Q: The target is a polyketide cyclase from Actinomycetes.

Target sequence: MTEENGIPTVVTASRVIAAPARVIFELIADPAQQPRWDGNGNLAEAAPGQRVRAVGDVFTMTLTNAGIRDNHVVEFEEGSLIAWTPSEQGHPPPGHLWRWELDPLDENHVRVTHTYDWSRLTDPKRLQRARVTTSDWLLASADRLAELAEATDGPPA

Starting binder: MKVDVKPGKAFGEEFLTVRVRLNGKVFNLFIFPDGTFVMDPDAEKMPEYKELAEVVKRLYRREFRR

In silico complex, binder last:
Amino acid sequence: MTEENGIPTVVTASRVIAAPARVIFELIADPAQQPRWDGNGNLAEAAPGQRVRAVGDVFTMTLTNAGIRDNHVVEFEEGSLIAWTPSEQGHPPPGHLWRWELDPLDENHVRVTHTYDWSRLTDPKRLQRARVTTSDWLLASADRLAELAEATDGPPA
Amino acid sequence: MKVDVKPGKAFGEEFLTVRVRLNGKVFNLFIFPDGTFVMDPDAEKMPEYKELAEVVKRLYRREFRR
């Protein structure tokens, strides 16, 4: 299902980030870094030591509303792809998915695509919330990720 | 309590994006012109829910009604 009442259920945002893919990917694959680039202020913290390395990994994130999520990694290619399905602790994932894809254009420029896929959600409350998770919501995070990655890749080291 | 409001638009549907900072927590609310609203799922279970519902009523009345 790609649309729900005229609203796309797979939402994406893309931009070019002027940094090496390794730098960008590390900021995403290490959950402790995610609050730094979350453009919507929803992530509070994750414990160190949860860097994702494979499909099947689970990382725990505390949200700024004090909620807690276990994030189940379902896609992973080191340096280029990571996707996870969030769940409330003690509950199965409702079915929505977050994805990041890195497509290097050259050594210092990467096309980064962020995806929110809610096409498998069936919970009515989750559907209502998913409808307002738009491309602008995704781009806010991609833009802050770019700010971090481009600043971290600065020459003064 | 600090309340930040900005307009939002998604697929031809306008709404208010509302961020409420309360008791060291941050809550996202989305208020539509027809009076419906959406919160993050965790918010309905939090002790702050009643205060958040009052914020929704106040902002809807101020922004979408006279």

A: Every structure and every effect on binding described here comes from calculation, and none from experiment.

Q: What does the first trial, P41I in the binder's first helix, do?

A: It gives a predicted gain and becomes the parent. Proline only grazes the target's R129, whereas isoleucine rests against target K125 and R126, probably using the greasy stems of these charged side chains. Next door, binder D40 trades its salt bridge with R129 for a hydrogen bond to target N65.

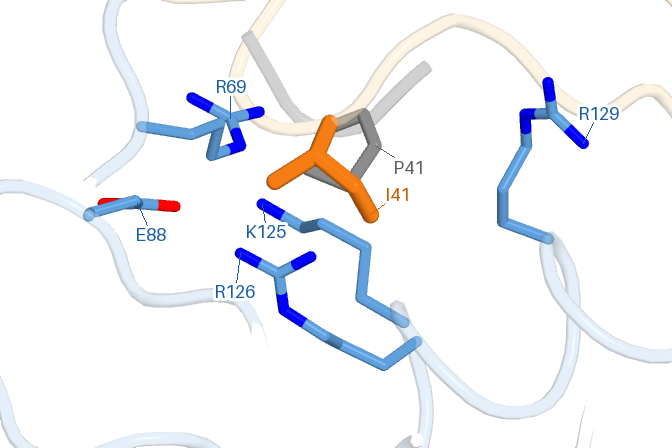
P41I beside target K125, R126 and R129, with the old side chain gray, the new one orange and target residues blue. Throughout, dashed lines are the polar contacts of just the one model drawn; the description keeps to bonds found in a majority of the models.

Q: What about I41L together with M39L, in the fourth strand?

A: Predicted binding is reduced, so I41 stays. Leucine at 41 leaves target K125 and R126 for L63, R129 and a backbone hydrogen bond to N65, while position 39 loses its faint touch on R129. The isomers may fit differently, but either change could be responsible.

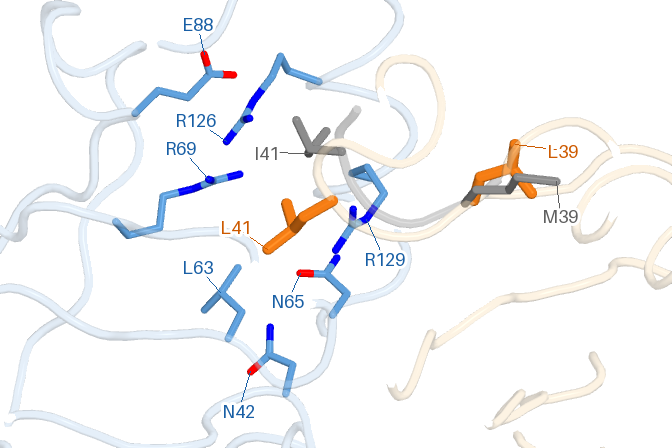
I41L and M39L with target L63, N65, R126 and R129.

Q: And F15I in the second strand, with M46N in a loop?

A: The pair is strongly disfavored by the calculation and is dropped. In the parent, F15 lies against target V132 and M46 against target N65. Smaller side chains might weaken both contacts, but the variant has no reliable placement to check.

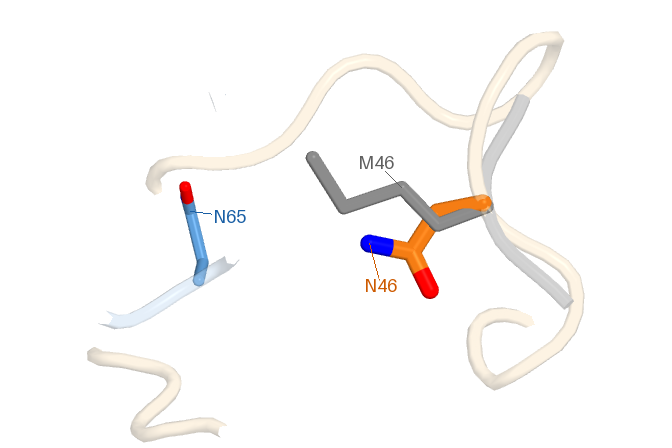
M46N near target N65, with the variant laid onto the parent's pose.

Q: How do V38I and D40S fare, in the fourth strand and the following loop?

A: They bring a large predicted loss, and the complex becomes uncertain. The parent keeps V38, nestled against target Q128 and R129, and D40, bonded to target N65. Extra bulk at 38 could crowd the site, or serine could be too short to replace aspartate.

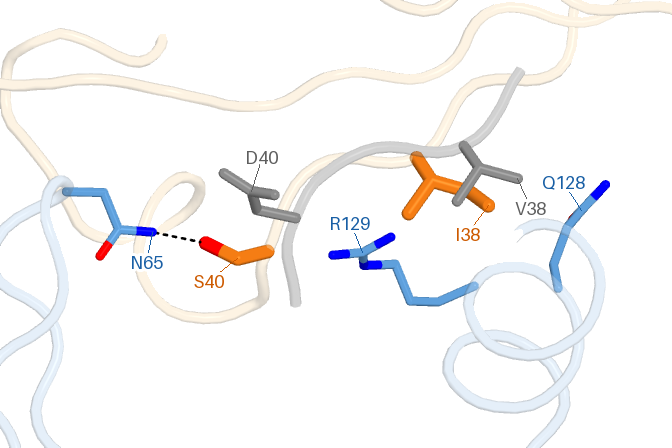
V38I and D40S with target N65, Q128 and R129.

Q: What happens with V5I and N28F, in the first and third strands?

A: Predicted binding is essentially unchanged, and the parent stays. Position 5 makes no lasting target contact either way. At 28, a hydrogen bond to target N42 gives way to a ring lying on G41, N42 and W137, while binder I41 loses target K125. These effects may cancel.

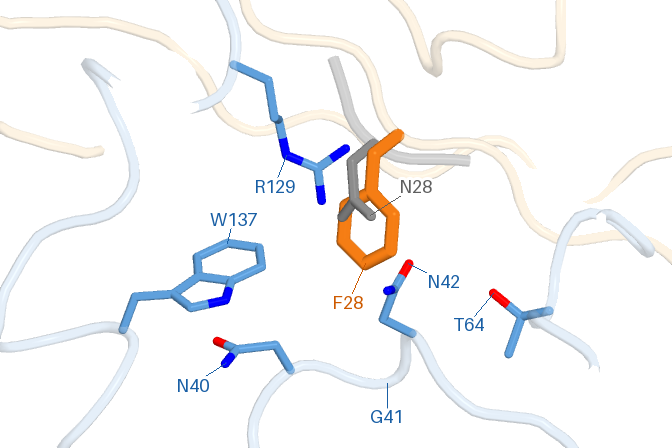
N28F among target G41, N42 and W137.

Q: And T36E, in the fourth strand?

A: It scores below the parent and is set aside. Neither threonine nor glutamate holds a target contact, so the contacts don't explain this. Threonine generally suits strands better, which may matter.

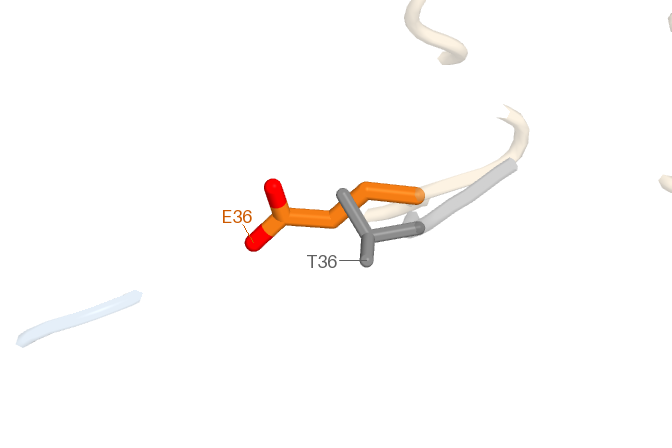
T36E, with no target residue close enough to draw.

Q: What comes of F27D, in the third strand, with I41F?

A: This is expected to be a much weaker binder, and neither change is kept. D27 retains contact with target N65 and adds a hydrogen bond to it. However, F41 gives up target K125 and R126 and merely brushes N65. The ring may not fit where isoleucine does, though losing F27 could also hurt.

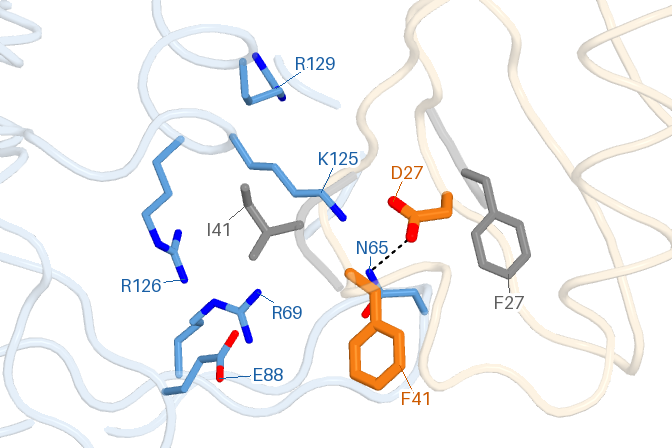
I41F and F27D with target N65, K125 and R126.

Q: Suppose R19E, in the second strand, is paired with M46P?

A: The result is a predicted loss, so the parent stands. R19 donates a hydrogen bond to the backbone of target N40, which a glutamate side chain cannot do. Proline at 46 also loses methionine's contact with target N65. Binder D40 regains its salt bridge to target R129, apparently without compensating.

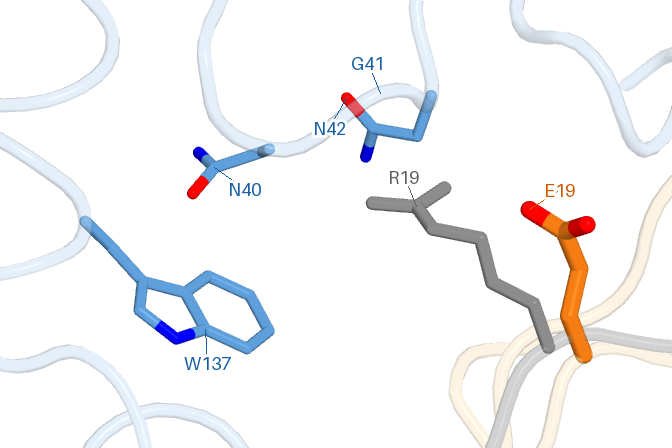
R19E near target N40, G41 and N42.

Q: What about F30Y, in the third strand, with M46I?

A: The variant falls far below the parent in the calculation, with no dependable pose, and is dropped. F30 sits against target R129, V132 and W137, a largely nonpolar setting where a hydroxyl might lack room or a partner. Replacing M46, which touches target N65, could matter as well.

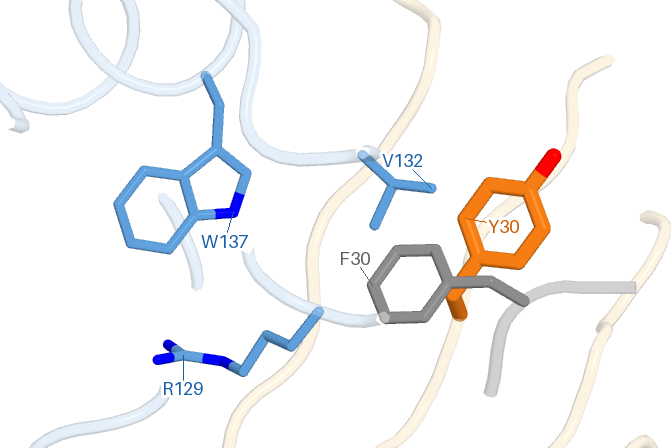
F30Y with target R129, V132 and W137.

Q: How does F11H do, in the loop after the first strand?

A: Predicted binding is reduced, and the parent keeps F11. Phenylalanine covers target I7 and P8, while the smaller, more polar histidine reaches only I7. Less nonpolar contact is a plausible cause in this parent.

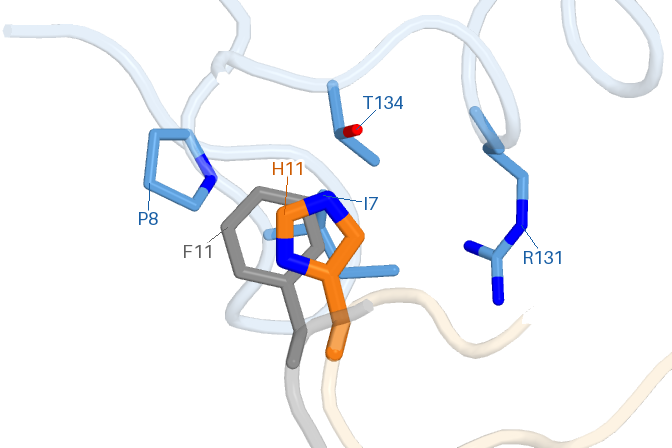
F11H near target I7, P8 and R131.

Q: And F11N with N28Y?

A: The calculation disfavors them, so neither carries forward. N11 likewise holds target I7 but loses P8. Y28 lies on target G41 and N42 and hydrogen-bonds to the backbone of N40 and G41. Meanwhile, binder R19 loses its own bond to N40, so tyrosine may simply be displacing it.

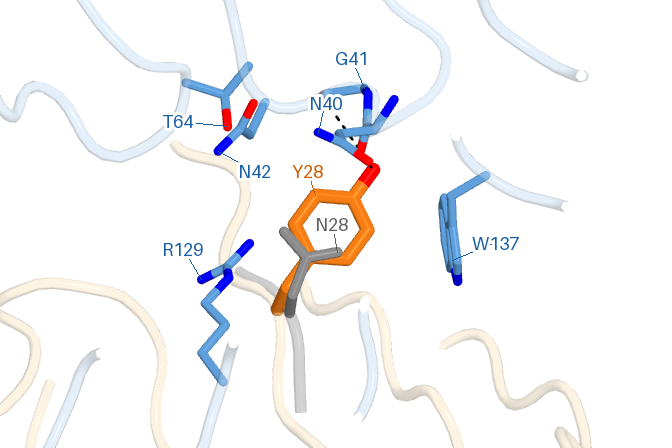
N28Y with target N40, G41 and N42.

Q: What does V26I do in the third strand?

A: It scores about level with the parent, which stays. V26 pairs backbone to backbone with target T64 and N65. Isoleucine loses the N65 bond but keeps the T64 bond and still leans on that residue, so the extra carbon seems to add little.

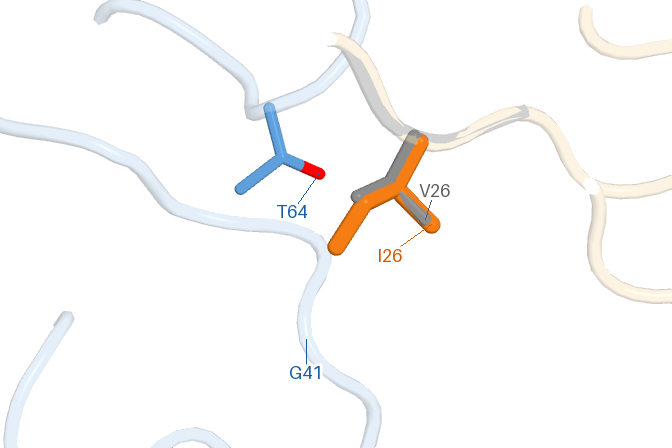
V26I beside target G41 and T64.

Q: What about V3I and T17K, in the first and second strands?

A: Predicted binding is improved, and this becomes the parent. Position 3 stays clear of the target. T17 has no stable contact, but the longer lysine reaches target W137, whose aromatic ring suits both a hydrocarbon stem and a positive charge. Binder D42 also takes over from M46 at target N65. K17 is the likelier contributor, though it is not tested alone.

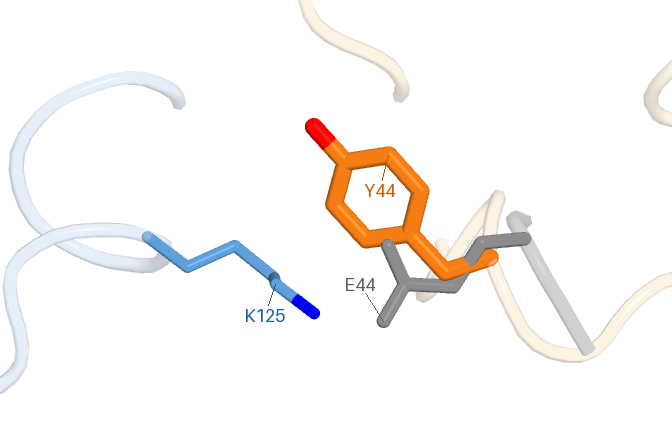
E44Y near target K125, with the variant laid onto the parent's pose.

Q: To place that in order: trial 13, E44Y in the first helix, comes just before V3I and T17K. How does it compare with the P41I parent?

A: It shows a large predicted loss and is not kept. E44 forms a salt bridge with target K125, which neutral tyrosine cannot replace. The lost charge pairing is a likely cause, although the variant's placement is too uncertain to tell.

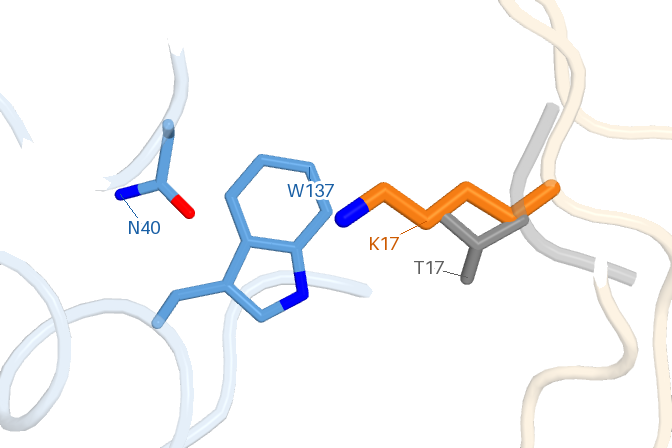
T17K, from trial 14, near target N40 and W137.

Q: On the parent carrying I3 and K17, what do T36E and Y60H do?

A: They give a predicted loss and are discarded. Neither position 36 nor position 60, in the second helix, holds the target before or after. Elsewhere, binder F30 loses target W137, and K17 replaces R19 in bonding to target N40. The effect looks indirect, and T36E is also disfavored alone.

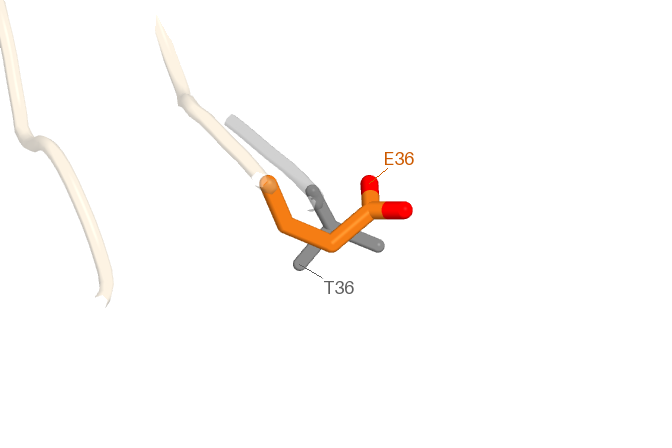
T36E, with no target residue within drawing range.

Q: And V26I on this parent?

A: Here it is expected to be a weaker binder, so valine stays. The backbone pairing with target T64 and N65 survives, but the packing against T64 goes. Binder F15, R19 and D42 also lose interactions with target V132, N40 and N65, respectively. The same change evidently depends on its surroundings.

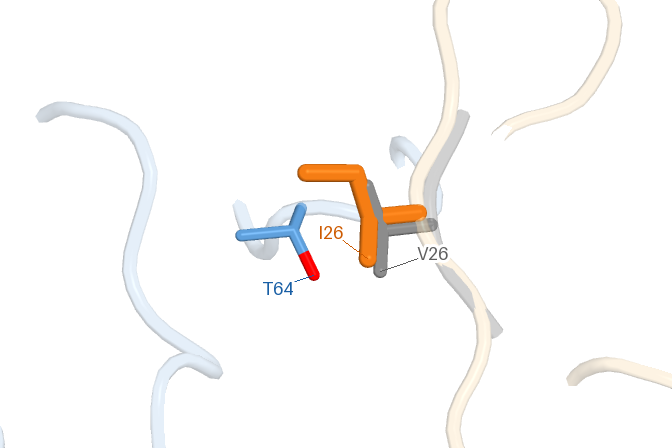
V26I beside target T64.

Q: What about F11H together with F15L?

A: The calculation favors the pair, which becomes the parent. H11 again keeps target I7 and loses P8, but now hydrogen-bonds to the backbone of R131. L15 only skims target V132, and binder I41 gains target R129 while K17 leaves W137. Since F11H alone is disfavored on an earlier parent, the smaller leucine may let histidine settle differently, though I3 and K17 could also contribute.

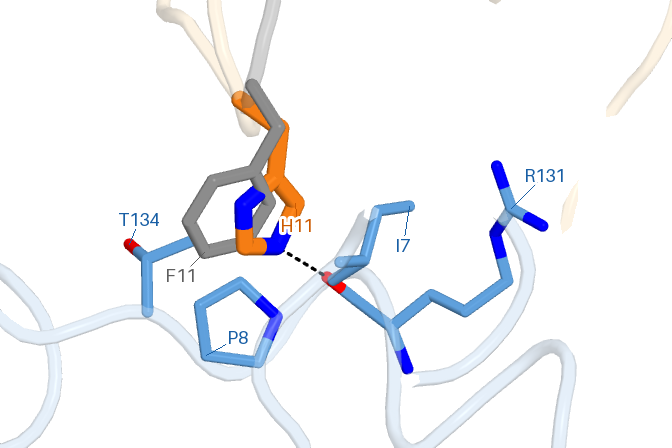
F11H near target I7, P8 and R131.

Q: Which design is best overall?

A: The one carrying V3I, F11H, F15L, T17K and P41I. It scores far above the start, with a confidently predicted interface.

Final binder: MKIDVKPGKAHGEELLKVRVRLNGKVFNLFIFPDGTFVMDIDAEKMPEYKELAEVVKRLYRREFRR

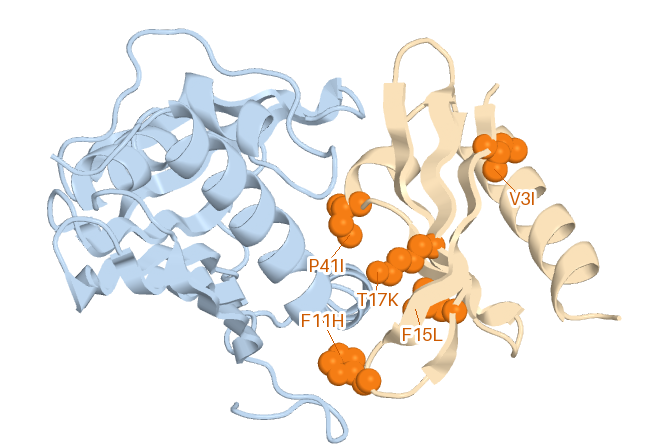
The whole final complex, with the target pale blue, the binder pale orange and the changed side chains as orange spheres.

Q: What does this target want from a binder?

A: The predictions favor nonpolar side chains along the target's K125 to V132 stretch and at W137: isoleucine at binder position 41, valine at 38 and phenylalanines at 30 and 32. They also favor complementary charges, with binder E44, D40 and D42 facing target K125, R129 and R69, and binder K45 facing target E88.

At the target's loops, the favored design pairs V26 with the backbone of T64 and N65, and offers hydrogen bonds from R19 to N40 and G41 and from N28 to N42. Histidine at 11 is favored only in the context of L15, I3 and K17.

The clearest changes to avoid are E44Y and T36E, and V26I offers no predicted benefit. Leucine or phenylalanine at 41, glutamate at 19, tyrosine at 30 and replacements of M46 are suspect, but they appear only in disfavored pairs, so their individual effects remain uncertain.